# Nanobody design against a Roseobacter DUF2218 domain-containing protein

An arginine sits among histidines and phenylalanines on a largely helical face of the target, a DUF2218 domain-containing protein from Roseobacter. The binder modelled against this face is a 122-residue nanobody. All structures and outcomes here are predictions, and no binding was measured.

Target sequence: MDMSKLTGTFATPFAAKYMTQLCKHWAHKGAAEWTDTAGSVTLPFGHLSFQATEDRLMATVTLAEGSDATTAKEVMDSHLQRFAFREGFEQMQWADTG

Starting nanobody: QWQLVESGGGLVQAGGSLRLSCTASGFTVSDYEMGWYRQTAGNEREWVAAIYFSGATMYADSVKGRFTISRDNAKNTVYLQMNSLKPEDTAVYYCAAEDLGTGDNLYEIIYWGQGTPVTVSS

Folding the sequences together gives this model.
């Protein structure tokens, strides 16, 4: 795997809600689209792909050339910290697949 | 009362530089996603740059490598350093504080400054 790709997971019964909040937030900063169960956002640091199930939010980040994985994780985690404040969210469970 | 006050705009030749400032009162800039947007007549506001709670920064492709957003928490101020300016950078620049809401509230609120005009002559 030559491409930098990150997968983050957040166990929550509110996955679709948070996915929608993320996509709506970034819609005015880049290209975004979403359904009840899936979403995508194109941002300068990479492409974000979301899957929301009844108990899990999964985010897949395909990093743009020259972009920093730490920055991408920080941006994702800091937004979810605000949206999922009542659940005490601190960070996704991140896994590098590349 | 929440306020954002932009300054530093003006007329500049292509290739030149400007530094915009945005001073906040009534809230702490580090508690919010702060950003710069710009708007030309007849168009929607276009996102330019953001500085997140962690201090991480993000830029629109059109300004990446030329503009730098920064934050001075002691002065409760956010800056936009604009280098290598082009005529297409001509716009009214707005500072924004984005309250993303909490888990019980889908409601996002954006607080805007008054805008500071920037004109880049060719």
């Amino acid at each position: 795997m030559d491409m930098s790709k990150l997968t983050g997971t957040f166990a929550t019964p509110f996955a679709a809600k948070y996915m929608t909040q993320l996509c709506k937030h970034w819609a005015h900063k880049g290209a975004a689209e979403w359904t009840d169960t899936a979403g995508s956002v194109t941002l300068p640091f990479g492409h974000l792909s979301f899957q929301a199930t009844e108990d899990r939010l999964m985010a897949t980040v395909t990093l743009a050339e020259g972009s920093d994985a730490t920055t991408a994780k920080e941006v994702m985690d800091s937004h979810l910290q605000r949206f999922a404040f009542r659940e005490g969210f601190e960070q996704m469970q991140w896994a590098d697949t590349g | 009362q929440w306020q954002l006050v932009e300054s530093g705009g003006g007329l500049v030749q292509a290739g030149g530089s400007l530094r915009l400032s945005c001073t906040a009162s009534g809230f702490t800039v580090s508690d919010y996603e702060m950003g710069w947007y710009r708007q030309t007549a007849g168009n929607e506001r276009e996102w330019v740059a953001a500085i997140y709670f962690s201090g991480a920064t993000m830029y629109a492709d059109s300004v990446k490598g030329r503009f730098t957003i920064s934050r001075d928490n002691a002065k409760n101020t956010v800056y936009l350093q604009m280098n290598s300016l082009k005529p297409e950078d001509t716009a009214v620049y707005y500072c924004a504080a984005e309250d993303l809401g909490t888990g019980d509230n889908l409601y996002e609120i954006i607080y805007w400054g008054q805008g500071t005009p920037v004109t880049v002559s060719s």

Numbering is sequential along each chain and follows no antibody scheme. That arginine is Arg82, and with target His25, His79 and Phe83 it surrounds binder Leu100. Binder Glu33 and Glu98 pair with target Lys29, Asp99 with Arg82, and Asp104 with Arg86. The nanobody's CDR2 loop covers target Val75, Ser78 and the loop from Leu43 to Phe45. Each candidate is built on and compared with the working design, the best so far, which is replaced only when a candidate ranks better.

1. With Tyr52→Arg + Thr57→Ile, the candidate ranks worse. Both positions are in CDR2, where Tyr52 lies against target Val75 and His79 and Thr57 has no lasting contact. The new complex cannot be placed reliably. A charged side chain may be a poor match for the valine surface, but the effects of the two changes cannot be separated.

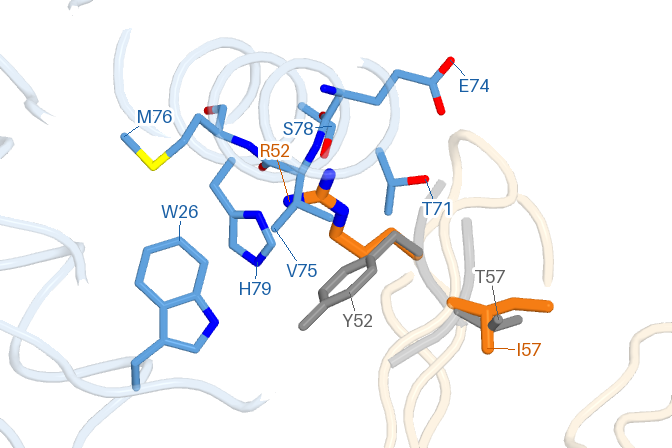
Tyr52→Arg + Thr57→Ile overlaid on the earlier pose near target Val75 and His79, with old side chains gray, new ones orange and target residues blue. Dashes in these pictures mark polar contacts in a single prediction; the description keeps to bonds found in a majority of the models.

2. Leu106→Val leaves the ranking about level and is not kept. This CDR3 leucine rests against target Lys17 and Gln21, and valine reaches both as well. A shorter aliphatic side chain seems adequate here, though it brings no advantage.

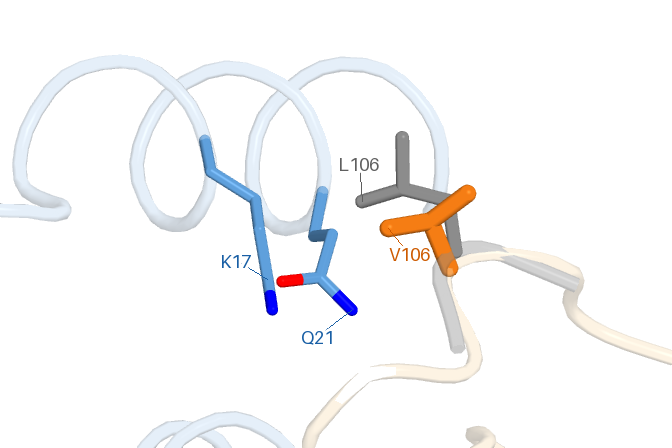
Leu106→Val beside target Lys17 and Gln21.

3. Tyr32→Leu + Tyr52→Phe + Tyr107→Val is favored by the calculation and becomes the working design. Binder residue 32, in CDR1, still grazes target Arg82, and residue 107, in CDR3, still has no stable partner. Phe52 keeps the contacts with target Val75 and His79, where shedding a hydroxyl may suit the partly nonpolar surface. Elsewhere, binder Leu106 gains a backbone hydrogen bond to Gln21 and contact with Phe83, while binder Tyr37 lets go of His28. No single change can take the credit.

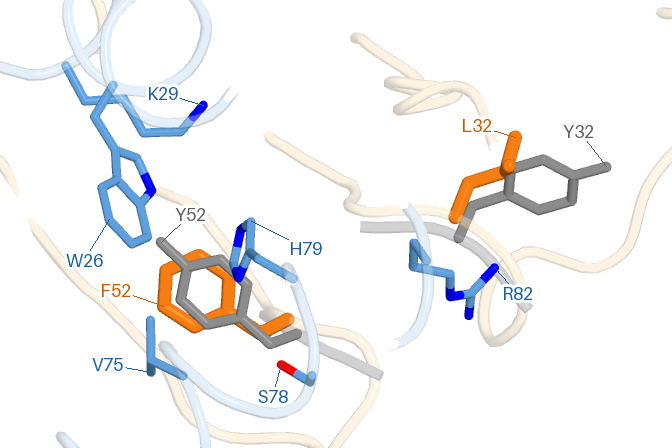
Tyr52→Phe and Tyr32→Leu with target Val75, His79 and Arg82.

4. After Leu100→Tyr, the modelled interface deteriorates sharply. The CDR3 leucine nestles among target His25, His79, Arg82 and Phe83, whereas the tyrosine candidate has no dependable placement. A long, rigid ring with a polar tip is probably hard to accommodate in the middle of the interface.

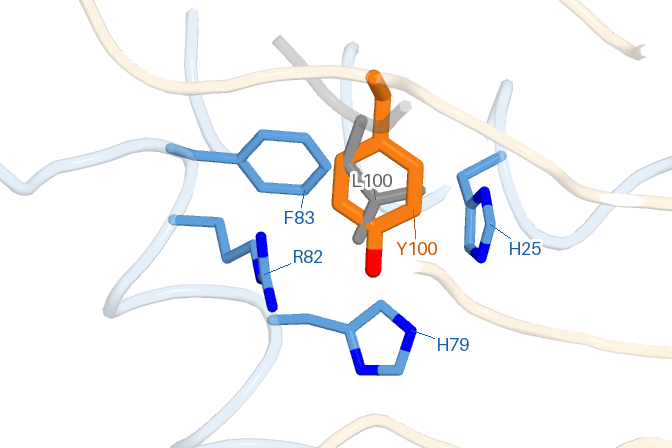
Leu100→Tyr among target His25, His79, Arg82 and Phe83.

5. Glu33→Leu + Met58→Phe + Leu106→Asp underperforms badly in silico. In the working design, Glu33 of CDR1 hydrogen-bonds to target His25 and His79 and pairs with Lys29. Met58 of CDR2 covers Lys29 and the Leu43 to Phe45 loop, while Leu106 meets Lys17, Tyr18, Gln21 and Phe83. The candidate's own geometry is uncertain. Removing a salt bridge, stiffening a flexible contact or charging a nonpolar side chain could each be costly.

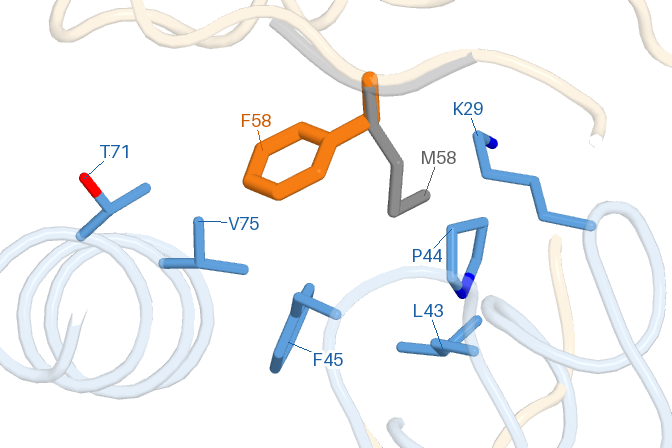
Met58→Phe overlaid on the earlier pose near target Lys29, Leu43, Pro44 and Phe45.

6. Ile110→Arg ranks worse. The CDR3 isoleucine leans on target His28, and arginine keeps that contact while adding a hydrogen bond. Binder Tyr37 and Glu98 also bond to His28, but binder Leu106 loses its Gln21 hydrogen bond and its Phe83 contact. Extra polar contacts in one place may not repay the losses in another.

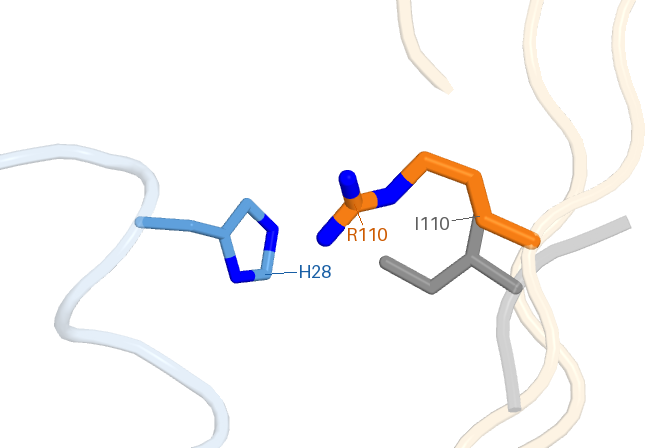
Ile110→Arg next to target His28.

7. Ser30→Thr + Tyr59→Phe makes no real difference to the ranking, and neither change is retained. Ser30 in CDR1 only brushes target Arg82, and threonine has no consistent contact. In CDR2, either ring at position 59 just skims target Pro44. Binder Leu100 loses its Arg82 contact without evident cost.

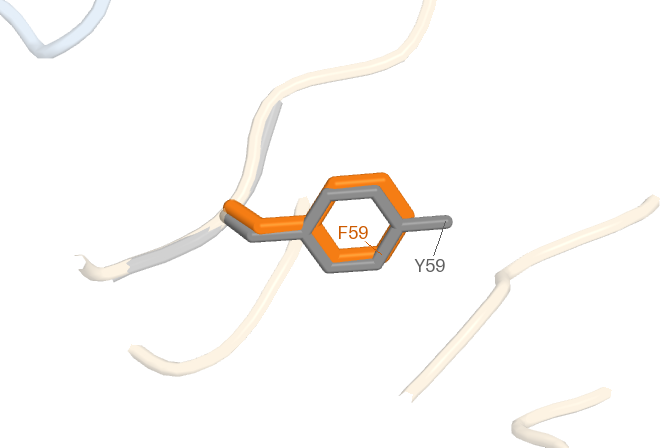
Tyr59→Phe, with no target residue near enough to draw.

8. Ser54→Tyr + Leu100→Ile is disfavored by the calculation. Where the CDR2 serine scarcely reaches target Glu74, tyrosine lies against Glu74 and Ser78 and hydrogen-bonds to the Val75 backbone. Ile100 keeps leucine's neighbors and adds a backbone hydrogen bond to target Gln21, while binder Gly103 gains one to Arg82. These gains do not explain the poorer result.

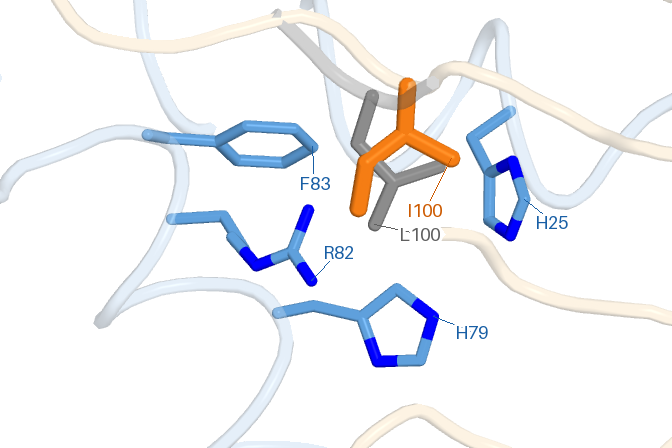
Leu100→Ile among target His25, His79, Arg82 and Phe83.

9. With Phe53→Arg + Gly103→Tyr, the modelled interface deteriorates. Phe53 in CDR2 covers target Ser78 and Arg82, while arginine retains only Arg82 and brings like charges together. Tyr103 in CDR3 settles against target Arg86, replacing glycine's glancing contacts. Binder Asp99 gains a salt bridge to Arg82, but Asp31 loses its backbone bond there and Leu106 leaves target Phe83. Repulsion is a plausible cause, as is the loss of glycine's flexibility.

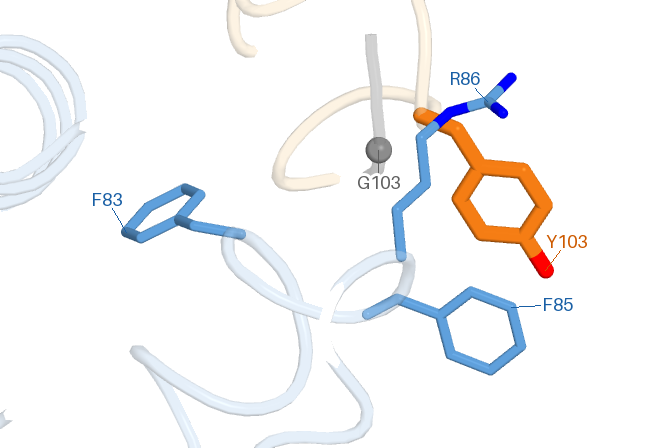
Gly103→Tyr near target Phe83, Phe85 and Arg86.

10. Leu32→Trp + Glu33→Asn + Glu98→Lys ranks far worse. Leu32 is marginal to the interface, but Glu33 and CDR3 Glu98 both form salt bridges with target Lys29. No trustworthy arrangement emerges for the candidate. Neutralizing one acid and reversing the other's charge probably leaves that lysine in hostile surroundings, although the bulky tryptophan may contribute.

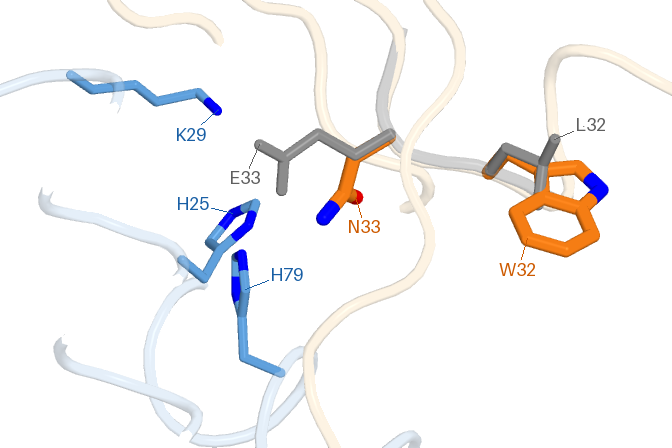
Glu33→Asn and Leu32→Trp overlaid on the earlier pose near target His25, Lys29 and His79.

11. Phe53→Trp comes out about even, so the working design stands. The larger ring retains target Ser78 and Arg82 and extends to His79, while binder Leu100 loses contact with Arg82. The gain and the loss may cancel.

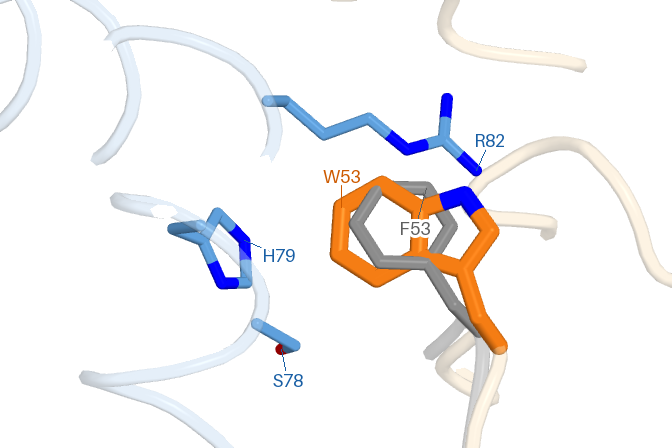
Phe53→Trp beside target Ser78, His79 and Arg82.

12. Tyr59→Arg + Leu100→Trp is strongly disfavored by the calculation. Tyr59 hardly reaches target Pro44, whereas Leu100 occupies the central hollow, and the new contacts cannot be assigned with confidence. Given candidate 4, excess bulk at position 100 is the likelier cause, but the arginine is not tested alone.

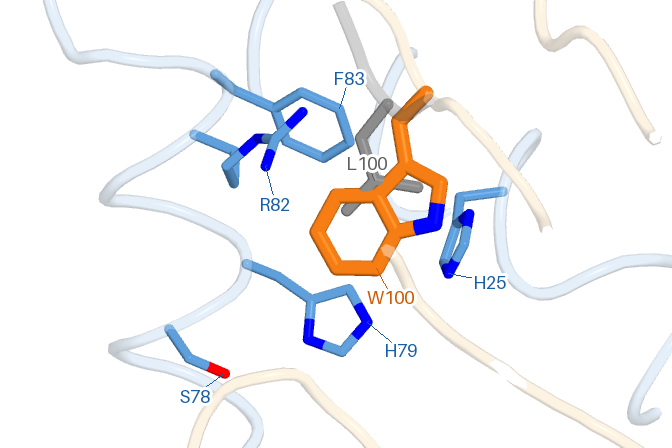
Leu100→Trp with target His25, Ser78, His79, Arg82 and Phe83.

13. With Leu100→Pro, the modelled interface improves, and the change is carried forward. Proline keeps target His25, His79, Arg82 and Phe83 as neighbors, and its backbone accepts a hydrogen bond from Gln21. Binder Asp99 gains a salt bridge to Arg82 and Glu108 a hydrogen bond to target His28, though Thr102 slips off Arg82. Proline restricts backbone rotation, so it may hold CDR3 in a suitable shape while still filling the hollow.

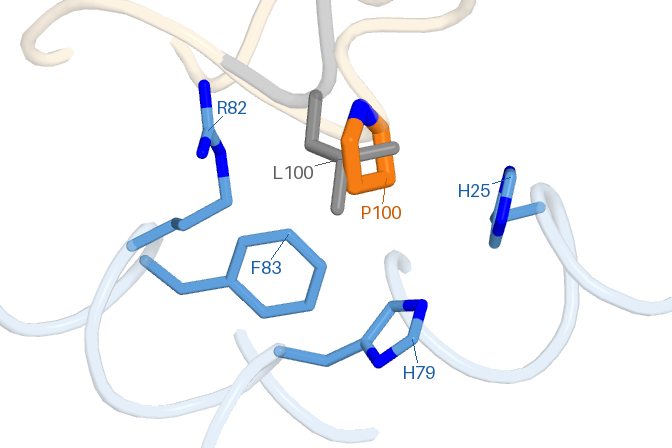
Leu100→Pro among target His25, His79, Arg82 and Phe83.

14. Gly101→Leu underperforms in silico by a wide margin. Both residues make only glancing contact with target Gln21, Arg82 and Phe83, and the damage appears next door in CDR3. Asp99 loses its salt bridge, and Pro100 loses its hydrogen bond to Gln21 and its contact with His79. Glycine probably permits a loop conformation that leucine cannot easily adopt.

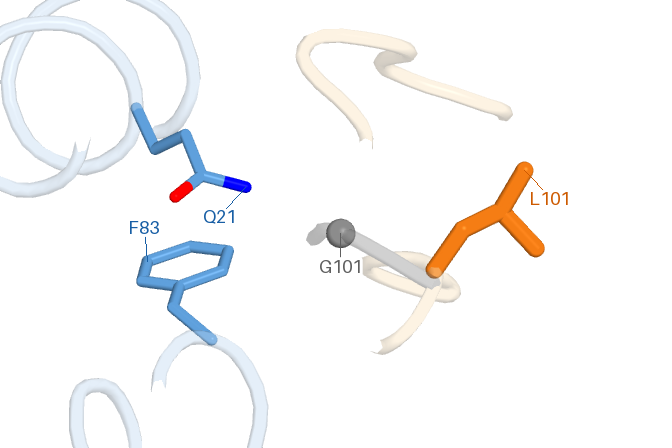
Gly101→Leu near target Gln21 and Phe83.

15. Ser54→Glu + Asp99→Gly ranks much worse. In the working design, binder Ser54 now hydrogen-bonds to target Glu74, and Asp99 pairs with target Arg82. The candidate's placement is unresolved. One change would bring two acids together and the other removes a salt bridge, so either could be responsible.

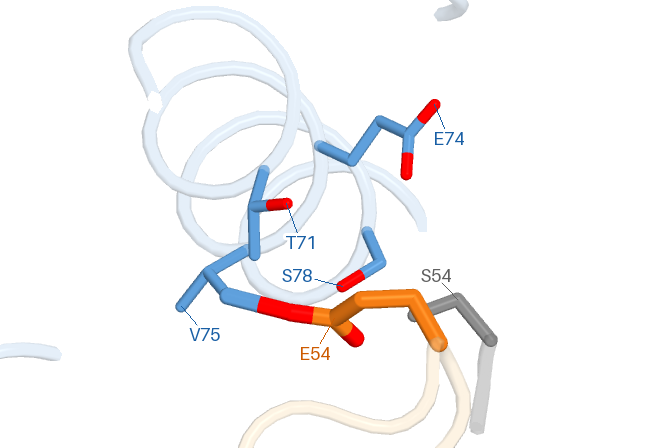
Ser54→Glu with target Thr71, Glu74, Val75 and Ser78.

16. Phe53→Trp + Ala56→Ile outperforms the working design in silico and replaces it. Tryptophan again adds target His79 to its contacts with Ser78 and Arg82. Also in CDR2, alanine only just reaches target Thr71, whereas isoleucine spreads over Thr71, Glu74 and Val75. Since tryptophan alone is neutral in candidate 11, this new packing is the likelier source of the gain, although Trp53 could be cooperating with Ile56 or Pro100.

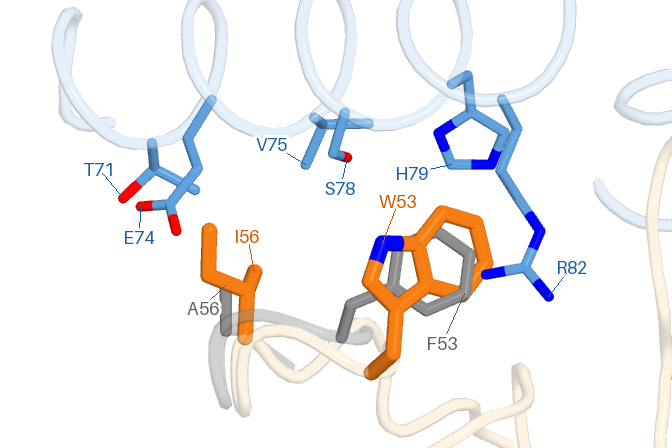
Phe53→Trp + Ala56→Ile with target Thr71, Glu74, Val75, Ser78, His79 and Arg82.

17. Phe52→Tyr + Pro100→Leu restores two starting residues, and the modelled interface deteriorates greatly. Tyr52 keeps target His79 but loses Val75. Leu100 retains only His25 and Phe83, without the Gln21 hydrogen bond, and binder Asp99 loses its salt bridge. New contacts from binder Thr102 and Gly103 evidently do not compensate. This fits a shaping role for proline, though the tyrosine may share the blame.

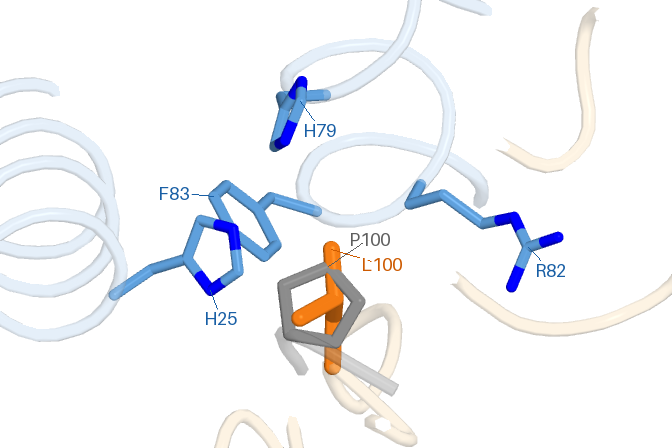
Pro100→Leu among target His25, His79, Arg82 and Phe83.

18. Ala50→Asp + Trp53→Glu + Pro100→Tyr is heavily disfavored by the calculation. In CDR2, Asp50 turns a faint contact with target Lys29 into a salt bridge, and Glu53 trades tryptophan's packing for a salt bridge with Arg82. Tyr100 meets the same hollow as proline but lacks the Gln21 bond. Binder Tyr37, Asp104 and Glu108 lose hydrogen bonds to target Lys29, Lys17 and His28, respectively. The added charge pairs apparently cannot offset a disturbed fit.

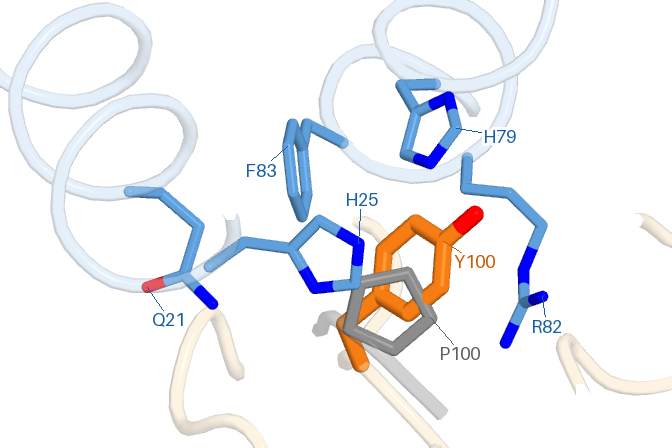
Pro100→Tyr with target Gln21, His25, His79, Arg82 and Phe83.

19. With Phe52→Tyr + Asp99→Gln, the candidate ranks far worse. Tyr52 keeps target Val75 and His79 and adds a hydrogen bond to Trp26, but Gln99 finds no partner in place of Arg82. Binder Pro100 loses Gln21 and His25, and Glu98 also leaves His25, although Asp104 gains a salt bridge to target Lys17. Losing the charge at position 99 may unsettle CDR3, but that change is not isolated.

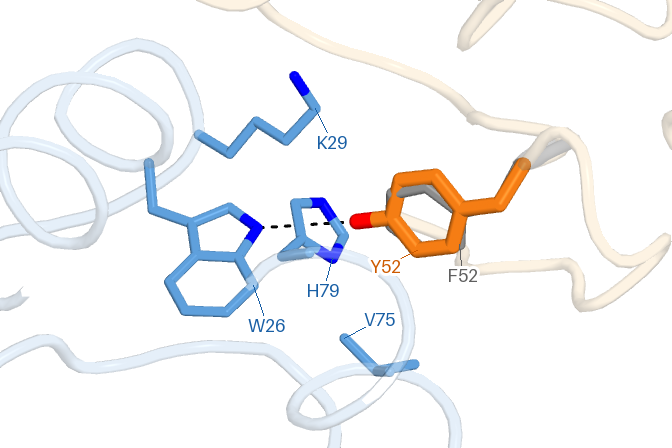
Phe52→Tyr near target Trp26, Lys29, Val75 and His79.

The best design overall is candidate 16, which carries Tyr32→Leu + Tyr52→Phe + Phe53→Trp + Ala56→Ile + Leu100→Pro + Tyr107→Val. It ranks far better than the starting nanobody, and its interface is predicted with confidence.

Final nanobody: QWQLVESGGGLVQAGGSLRLSCTASGFTVSDLEMGWYRQTAGNEREWVAAIFWSGITMYADSVKGRFTISRDNAKNTVYLQMNSLKPEDTAVYYCAAEDPGTGDNLVEIIYWGQGTPVTVSS

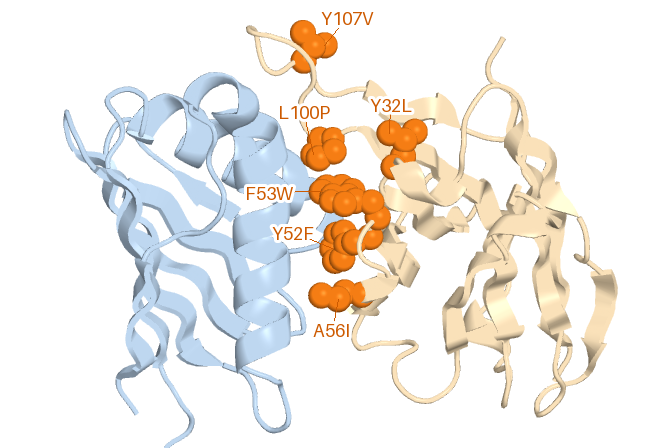
The whole final complex, with the target pale blue, the binder pale orange and side chains that differ from the start as orange spheres.

The predictions favor a compact residue at binder position 100, with proline the best of those tried, set among target His25, His79, Arg82 and Phe83 and followed by glycine at 101. Around this center they favor keeping the acids that face basic target residues: Glu33 and Glu98 for Lys29, and Asp99 for Arg82. That evidence comes from combined changes, and the pairing of Asp104 with Arg86 is untested.

On the target helix running through Val75, the preferred CDR2 surface is nonpolar, with phenylalanine at 52, an aromatic ring at 53 and isoleucine at 56. Binder Trp47 and Met58 cover the target loop around Pro44, and aliphatic residues at 106 and 110 complete the packing.

The calculations argue against large rings at 100, bulk at 101 and removal of the paired acids. Every candidate that introduces arginine or lysine against this already basic face also ranks worse. Added contacts alone are a poor guide, since several candidates gain hydrogen bonds or salt bridges and still underperform in silico.